Nanobody substitutions against a bacterial GIY-YIG domain-containing protein

Target, a GIY-YIG domain-containing protein from bacteria: MSWFVYIVECCDETLYCGITCDIARRLNEHNGTLSGGAKYTASRRPVRLVASAEVESRAEAARIEARIKKLPKRKKLNFIASLKQI

Starting nanobody binder, numbered sequentially like the target: QVQLVESGGGSVQAGGSLRLSCAASGYTSVGLLFGWFRQAPGKEREGVAALVAVDGSTYYADSVKGRFTVSLDNAKNTVYLQMNSLKPEDTALYYCAAAKVILRPYPNPSRYDYWGQGTQVTVSA

Predicted structure:
Amino acid sequence: MSWFVYIVECCDETLYCGITCDIARRLNEHNGTLSGGAKYTASRRPVRLVASAEVESRAEAARIEARIKKLPKRKKLNFIASLKQI
Amino acid sequence: QVQLVESGGGSVQAGGSLRLSCAASGYTSVGLLFGWFRQAPGKEREGVAALVAVDGSTYYADSVKGRFTVSLDNAKNTVYLQMNSLKPEDTALYYCAAAKVILRPYPNPSRYDYWGQGTQVTVSA
């Protein structure tokens, strides 16, 4: 089972970072075509995928997500880009 | 490990069409960034088209917009480049590339970790 860390851009240009094993399903949840999205993105639809990376486990995805959430907006995308060197 | 195998190259006259195929294996295509690049003799490799598998987002270089179309067949794990209205300046070795990290700008070859061997496209006047 593959895990992903991802970043979506909301309609207000803010970023939301999450983890999932299925990015397509998760985007549908965020945009409301499926139930189970997030409160933050539900009030800021539509959202679009702007970055993602596959990682080895859910635990690794969660650690990376936590790191990204502490970064300012402009640094979030640069950090996820650096993961290709792992 | 992702492996990419291109096919579909060949020789055509100007105005003709070709469809390149890139079969991906060793990884699902979901979550991948795919790119098509080309390199003519004596020139730097340039990005031609890109596709984000998960949402279908695409990119095209200005020189090929309206003429080339990138697509994905998830069932076959295959990315295509449909090339129409070919011109002699489209002559090049064409490469398929993939990345696990999806980040703009897509025509930057440093975004891509996996590369095919290339397939030659030759367009005669």
């Amino acid at each position: 089972m593959s895990w992903f860390v991802y970043i979506v851009e909301c309609c207000d240009e803010t970023l939301y970072c999450g983890i999932t094993c299925d990015i397509a399903r998760r985007l549908n949840e965020h945009n409301g075509t499926l139930s189970g999205g997030a409160k933050y993105t539900a009030s800021r639809r539509p959202v679009r995928l702007v970055a993602s990376a596959e990682v080895e486990s859910r635990a690794e995805a969660a650690r990376i997500e936590a790191r990204i959430k502490k970064l300012p907006k402009r640094k979030k995308l640069n950090f996820i880009a650096s993961l290709k060197q792992i | 490990q992702v492996q990419l195998v291109e096919s579909g190259g060949g020789s055509v006259q100007a105005g003709g069409s070709l469809r390149l195929s890139c079969a991906a294996s060793g990884y699902t295509s979901v979550g991948l960034l795919f790119g098509w690049f080309r390199q003519a003799p004596g020139k730097e490799r340039e990005g031609v088209a890109a596709l984000v598998a998960v949402d279908g987002s695409t990119y095209y270089a200005d020189s090929v917009k309206g003429r080339f179309t990138v697509s994905l067949d998830n069932a076959k794990n295959t990315v295509y480049l449909q090339m129409n209205s070919l011109k002699p300046e489209d002559t090049a070795l064409y490469y398929c590339a993939a990345a696990k990290v999806i980040l703009r700008p897509y025509p930057n070859p440093s975004r891509y970790d996996y590369w095919g061997q290339g397939t030659q496209v030759t367009v005669s006047a």

All structures and binding outcomes here are computed predictions, not measurements.

1. Do you expect Tyr27→Asn/Ile102→Gly to push the binder's affinity up or down? Prediction: Down. The substitutions remove an aromatic ring from CDR1 and a branched hydrophobic side chain from CDR3. Neither this design nor the starting one can be placed reliably on the target, so contacts offer no explanation. The starting design remains the incumbent, the best so far, on which each new design is built and against which it is judged.

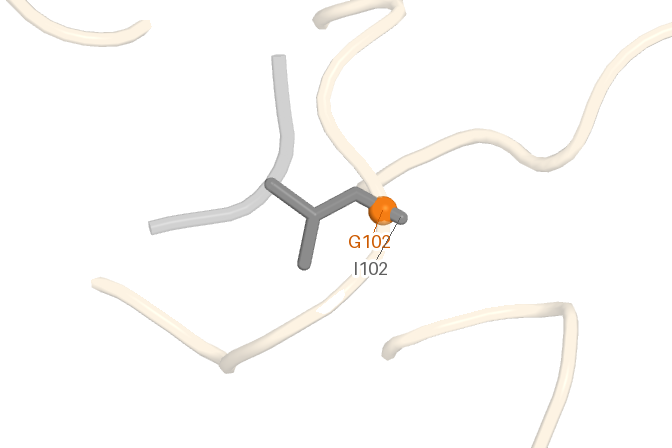
Ile102→Gly, with the old binder laid onto the new pose and no target residue near enough to draw; close-ups show old side chains in gray, new ones in orange and target residues in blue. Throughout, dashed lines are the polar contacts of just the one model drawn; the discussion ignores those that don't recur across predictions.

2. What verdict would you give Tyr27→Gln/Tyr112→Arg/Asp113→Arg for binding the target? Prediction: Unfavourable; modelled binding goes down. The binder trades aromatic rings for polar side chains, and the end of CDR3 turns from negative to positive. Its placement is still too uncertain to show which change matters.

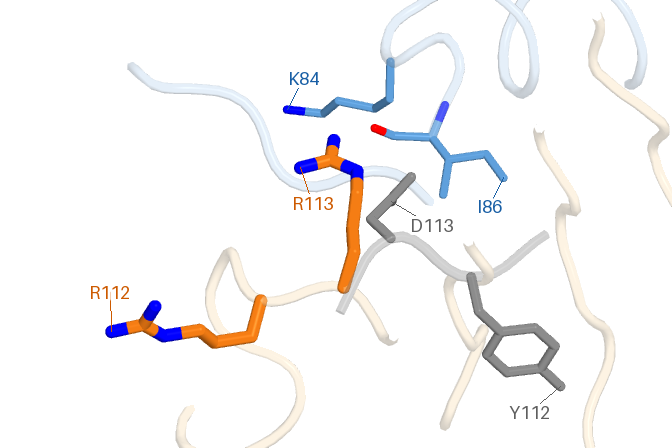
Asp113→Arg and Tyr112→Arg, with target Lys84 and Ile86.

3. For binding to the target, is Val101→Asp/Leu103→Tyr/Ser110→Phe an upgrade or a downgrade? Prediction: A downgrade. CDR3 takes on an acid and bulky rings in place of smaller side chains. No dependable binding mode emerges, leaving the cause open.

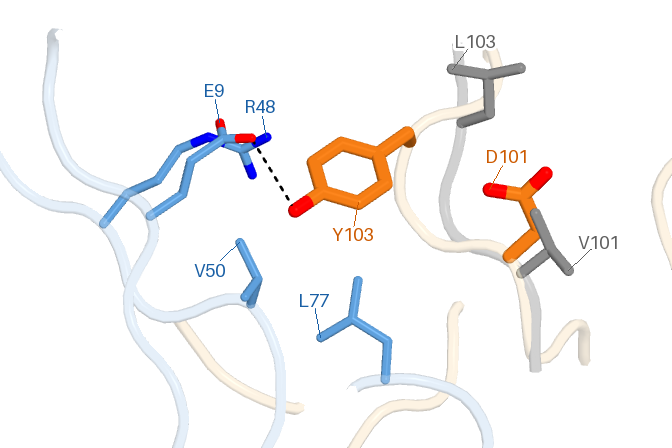
Leu103→Tyr and Val101→Asp, with target Glu9, Arg48, Val50 and Leu77, the old binder laid onto the new pose.

4. Is binding diminished in the Val101→Trp/Arg104→Asp design? Prediction: Yes, it is expected to weaken. One substitution greatly enlarges a CDR3 side chain and the other reverses a charge in the same loop, but there is no trustworthy complex in which to judge either.

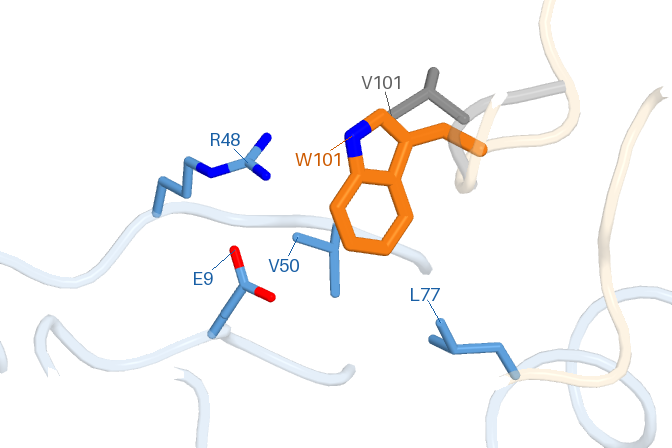
Val101→Trp, with target Glu9, Arg48, Val50 and Leu77, the old binder laid onto the new pose.

5. In your opinion, does Lys100→Val/Ile102→Tyr/Tyr112→Phe raise or lower affinity? Prediction: It lowers it. CDR3 loses a positive charge, gains a ring at 102 and sheds a hydroxyl at 112. The binder's position remains unresolved, and the starting design is still the incumbent.

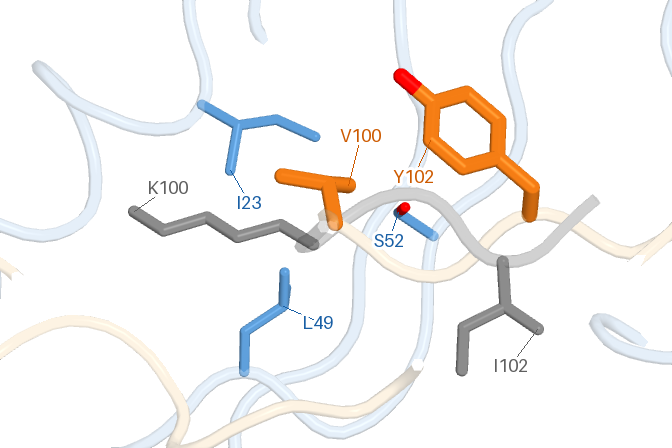
Lys100→Val and Ile102→Tyr, with target Ile23, Leu49 and Ser52, the old binder laid onto the new pose.

6. What is your verdict on Tyr106→Phe/Pro107→Leu? Prediction: Favourable; computed binding goes up. Neither new CDR3 side chain touches the target consistently, yet the binder now has a discernible seat. Its Ile102 makes a backbone-to-backbone hydrogen bond with Ser52 in a target strand, and its Tyr27 hydrogen-bonds to target Glu54. Removing a hydroxyl and a constraining proline may let the loop take a more suitable shape. Both substitutions enter the new incumbent.

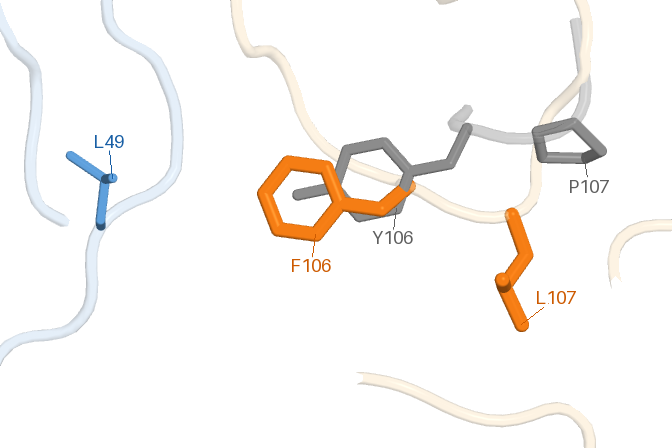
Tyr106→Phe and Pro107→Leu, with target Leu49.

7. Would you call Ile102→Gly/Pro105→Gly/Leu107→Phe an upgrade or a downgrade? Prediction: A large downgrade. In the incumbent, binder Ile102 pairs with the backbone of target Ser52, while Pro105 and Leu107 make no lasting contact. The new design cannot be positioned with confidence. Glycine can still form backbone hydrogen bonds, but the added flexibility may make CDR3 costlier to hold in shape.

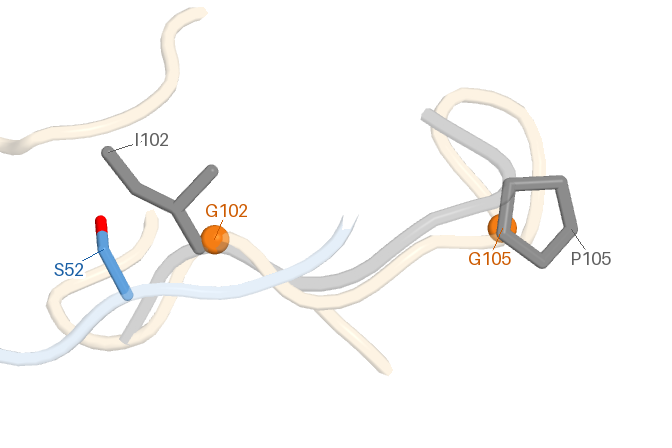
Ile102→Gly and Pro105→Gly, with target Ser52, the variant laid onto the earlier design's pose.

8. Does Tyr27→His/Val101→Met/Ile102→Asn diminish binding? Prediction: Yes, sharply. All the replaced residues engage the target in the incumbent: Tyr27 bonds to Glu54, Val101 rests against Leu83 and Ile102 pairs with Ser52. Afterwards no reliable arrangement remains. Valine and isoleucine branch near the backbone and favour extended strands, so replacing them may undermine the pairing, though the CDR1 change could also contribute.

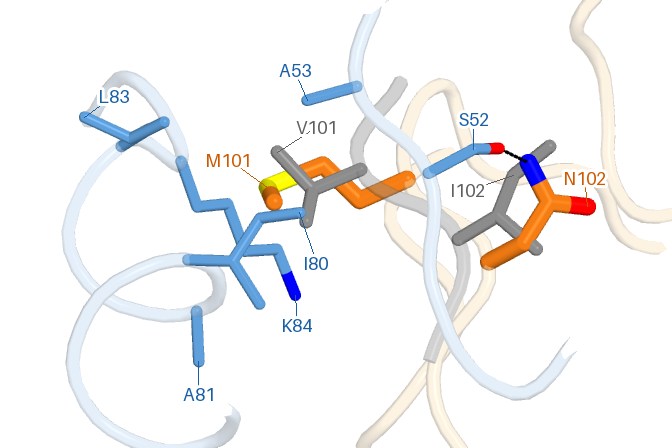
Val101→Met and Ile102→Asn, with target Ser52, Ala53, Ile80, Ala81, Leu83 and Lys84.

9. Which way would you expect Tyr27→Arg/Val54→Arg to move affinity? Prediction: Far down. The incumbent's Tyr27 hydrogen-bonds to target Glu54, and its Val54, in CDR2, nestles against target Phe4 and Ile23. With arginines there, the binding mode becomes uncertain. A long charged side chain probably suits that hydrophobic patch poorly, and any attraction between binder Arg27 and target Glu54 fails to rescue the design.

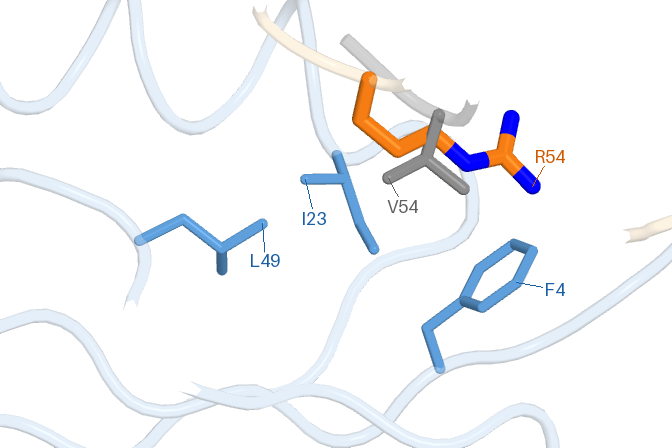
Val54→Arg, with target Phe4, Ile23 and Leu49.

10. How would you judge Val52→Ile/Lys100→Val/Asn108→Arg for binding? Prediction: Highly favourable; modelled binding rises greatly. The substituted residues themselves touch little. Binder residue 52, in CDR2, grazes target Leu49 before and after; in CDR3, residue 100 shifts its faint contact from target Glu54 to Ser52, and residue 108 has no steady partner either way.

    The larger changes lie elsewhere. Binder Arg104 gains a salt bridge with target Glu9, and binder Val101 moves from target Leu83 to Ala53. Binder Val54 leaves target Phe4 for Ala24, which binder Asp55 releases. The gain may come from this resettling, though no single substitution can be credited. All three carry forward.

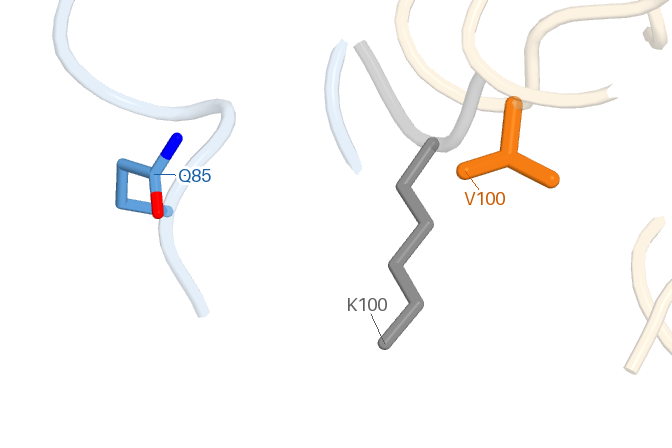
Lys100→Val, with target Gln85.

11. Is Thr28→Ser/Ala53→Gly an upgrade or a downgrade for binding? Prediction: An upgrade. Each substitution trims a methyl group, in CDR1 and CDR2 respectively, and neither position holds a contact with the target before or after. However, the neighbouring binder Tyr27 picks up the hydrogen bond to target Glu54 also seen in design 6. The smaller residues may help the loops settle. This design becomes the incumbent.

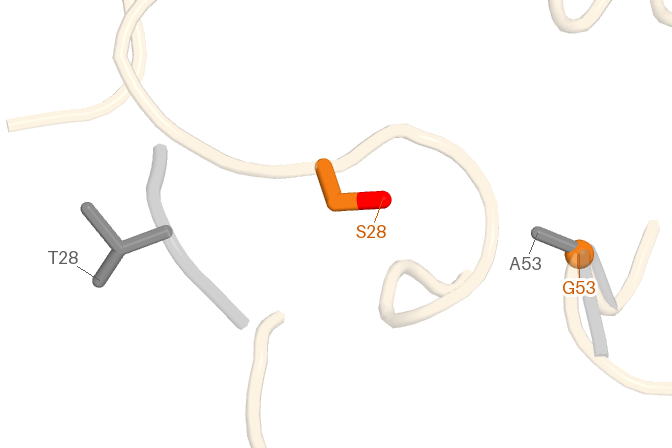
Thr28→Ser and Ala53→Gly, with the old binder laid onto the new pose and no target residue near enough to draw.

12. Is binding diminished by Ile102→Gly/Phe106→Tyr? Prediction: Yes, heavily. In the incumbent, Ile102 pairs with target Ser52 and Phe106 now lies against target Val50. The new design has no dependable placement. Glycine may loosen the paired stretch, as suspected in design 7, while tyrosine restores a polar hydroxyl to a ring that has a hydrophobic partner.

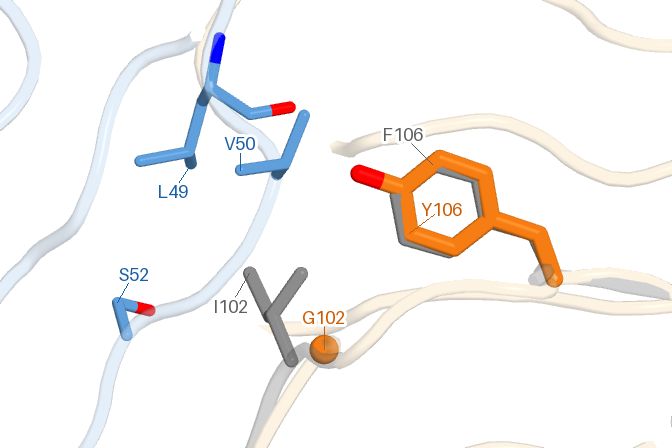
Ile102→Gly and Phe106→Tyr, with target Leu49, Val50 and Ser52, the variant laid onto the earlier design's pose.

13. Do you think Tyr27→Glu/Leu103→Met sends affinity up or down? Prediction: Steeply down. Binder Tyr27 had hydrogen-bonded to target Glu54, whereas Glu27 finds no steady partner and may be repelled by that acid. In CDR3, Leu103 fits against Leu77, Ile80 and Ala81 on a target helix; Met103 keeps Leu77 and Ala81 but loses Ile80. The unbranched chain may fill this surface less snugly.

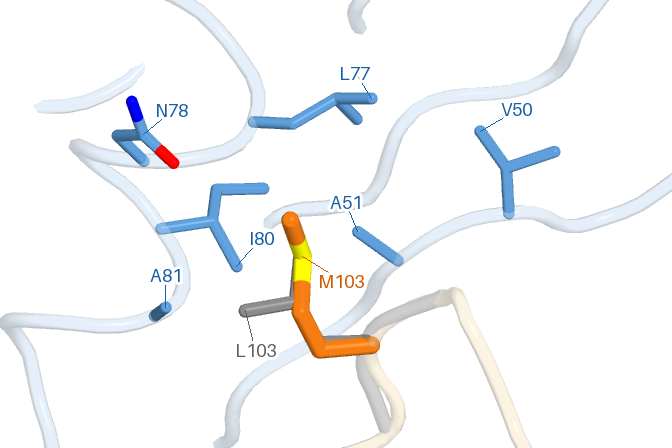
Leu103→Met, with target Val50, Ala51, Leu77, Asn78, Ile80 and Ala81.

14. What verdict does Val101→Ile/Tyr112→Met earn? Prediction: Very unfavourable; computed binding drops far. The binder docks differently. Its Val101 lay against target Ala53 and Lys84, but Ile101 meets Leu77 and Ala81, which Leu103 covers in the incumbent. Even an extra carbon may be awkward in the original spot. Binder residue 112 has no lasting target contact in either form, although its ring could have supported the loop.

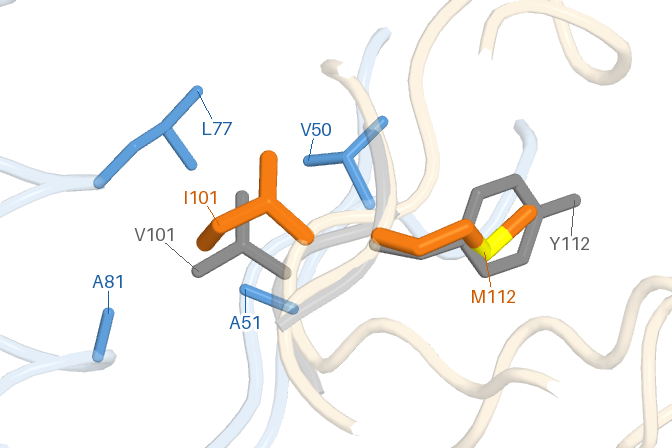
Val101→Ile and Tyr112→Met, with target Val50, Ala51, Leu77 and Ala81, the old binder laid onto the new pose.

15. Does Val101→Leu/Leu103→Asp upgrade or downgrade binding? Prediction: It is a major downgrade. The pose changes here too, with binder residue 101 leaving target Ala53 and Lys84 for Leu77 and Ala81. Binder Asp103 gives up leucine's contacts with Leu77, Ile80 and Ala81 and forms a salt bridge with target Arg48. An acid is a poor match for the hydrophobic helix face, and the new charge pair apparently cannot repay the lost fit.

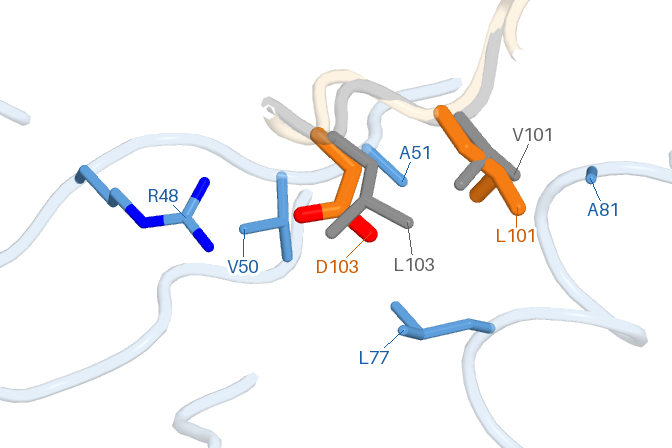
Val101→Leu and Leu103→Asp, with target Arg48, Val50, Ala51, Leu77 and Ala81, the old binder laid onto the new pose.

16. Is the Tyr112→Trp/Asp113→Tyr design diminished in binding? Prediction: Yes, greatly. Binder Tyr112 has no steady target partner, but Asp113 both leans on target Lys84 and forms a salt bridge with it. The new design cannot be placed reliably. Losing the negative charge is a plausible cause, and the larger ring at 112 may also disturb CDR3.

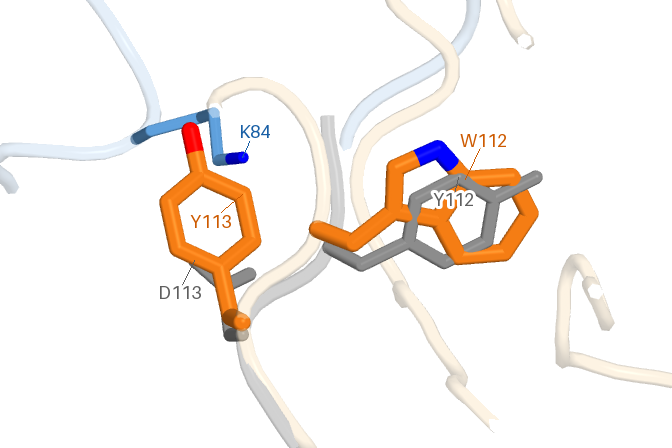
Asp113→Tyr and Tyr112→Trp, with target Lys84, the variant laid onto the earlier design's pose.

17. Where do you expect Ile102→Pro/Tyr112→Thr to take affinity, up or down? Prediction: A long way down. Binder Ile102 pairs with the backbone of target Ser52, while Tyr112 holds no target contact, and replacing them leaves the complex unresolved. Proline lacks a backbone amide hydrogen and fits strands poorly, so it probably disrupts the pairing, though its effect is not isolated.

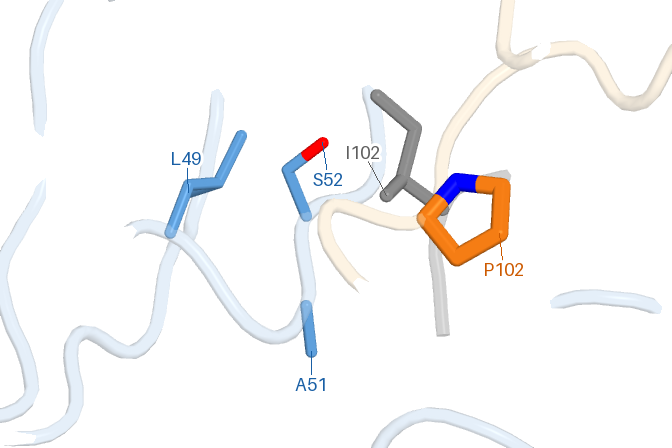
Ile102→Pro, with target Leu49, Ala51 and Ser52, the variant laid onto the earlier design's pose.

18. What would your verdict be on Val101→Ile/Phe106→Tyr/Ser110→Glu? Prediction: Unfavourable; modelled binding goes down. The pose shifts, and binder residue 101 again exchanges target Ala53 and Lys84 for Leu77 and Ala81. Binder Tyr106 only brushes target Arg48, where Phe106 had rested on Val50. Binder Glu110 loses serine's light touch on target Lys84 and gains no salt bridge. The recurring shift suggests that valine fits position 101 better, but the contacts do not explain why this loss is milder than in design 14.

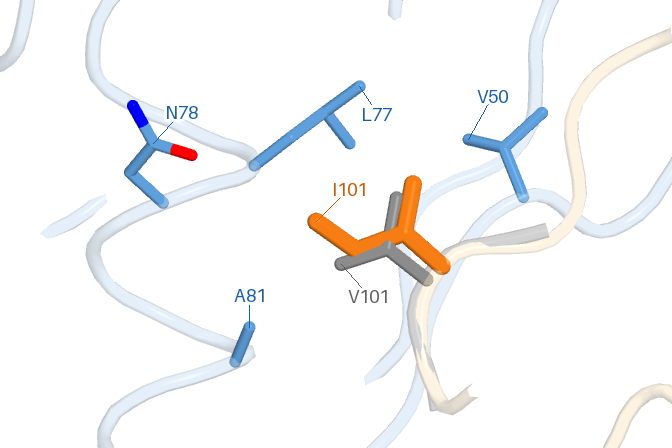
Val101→Ile, with target Val50, Leu77, Asn78 and Ala81, the old binder laid onto the new pose.

The best overall is design 11, carrying Thr28→Ser/Val52→Ile/Ala53→Gly/Lys100→Val/Tyr106→Phe/Pro107→Leu/Asn108→Arg. It has a confidently modelled interface and is predicted to bind far better than the start.

Its sequence: QVQLVESGGGSVQAGGSLRLSCAASGYSSVGLLFGWFRQAPGKEREGVAALIGVDGSTYYADSVKGRFTVSLDNAKNTVYLQMNSLKPEDTALYYCAAAVVILRPFLRPSRYDYWGQGTQVTVSA

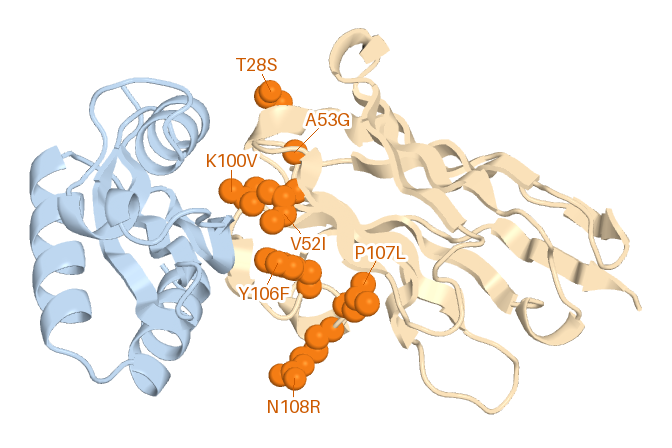
The whole final complex, with the target pale blue, the binder pale orange and side chains that differ from the start as orange spheres.

What does this target want from a binder? The predictions favour a CDR3 that runs along a target strand, with backbone hydrogen bonds from binder Ile102 to target Ser52 and from binder Arg104 to target Val50. Hydrophobic side chains accompany this pairing: a compact valine at 101 against target Ala53 and Lys84, a branched leucine at 103 against Leu77, Ile80 and Ala81, and phenylalanine at 106 against Val50.

Complementary charges flank them. Binder Arg104 pairs with target Glu9 and rests on Val50 and Leu77, despite the like charge of nearby Arg48, while binder Asp113 pairs with target Lys84. The other loops contribute Tyr27, hydrogen-bonded to target Glu54; a small hydrophobic Val54 against target Ile23 and Ala24; and Asp55 against target Leu27.

Because substitutions always came in groups, individual preferences are inferences. The predictions favour keeping these contact residues and adjusting positions around them that touch the target little or not at all. They argue against glycine or proline at binder position 102, larger side chains at 101, charge at 54 or 103, and giving up Tyr27, Phe106 or the acid at 113.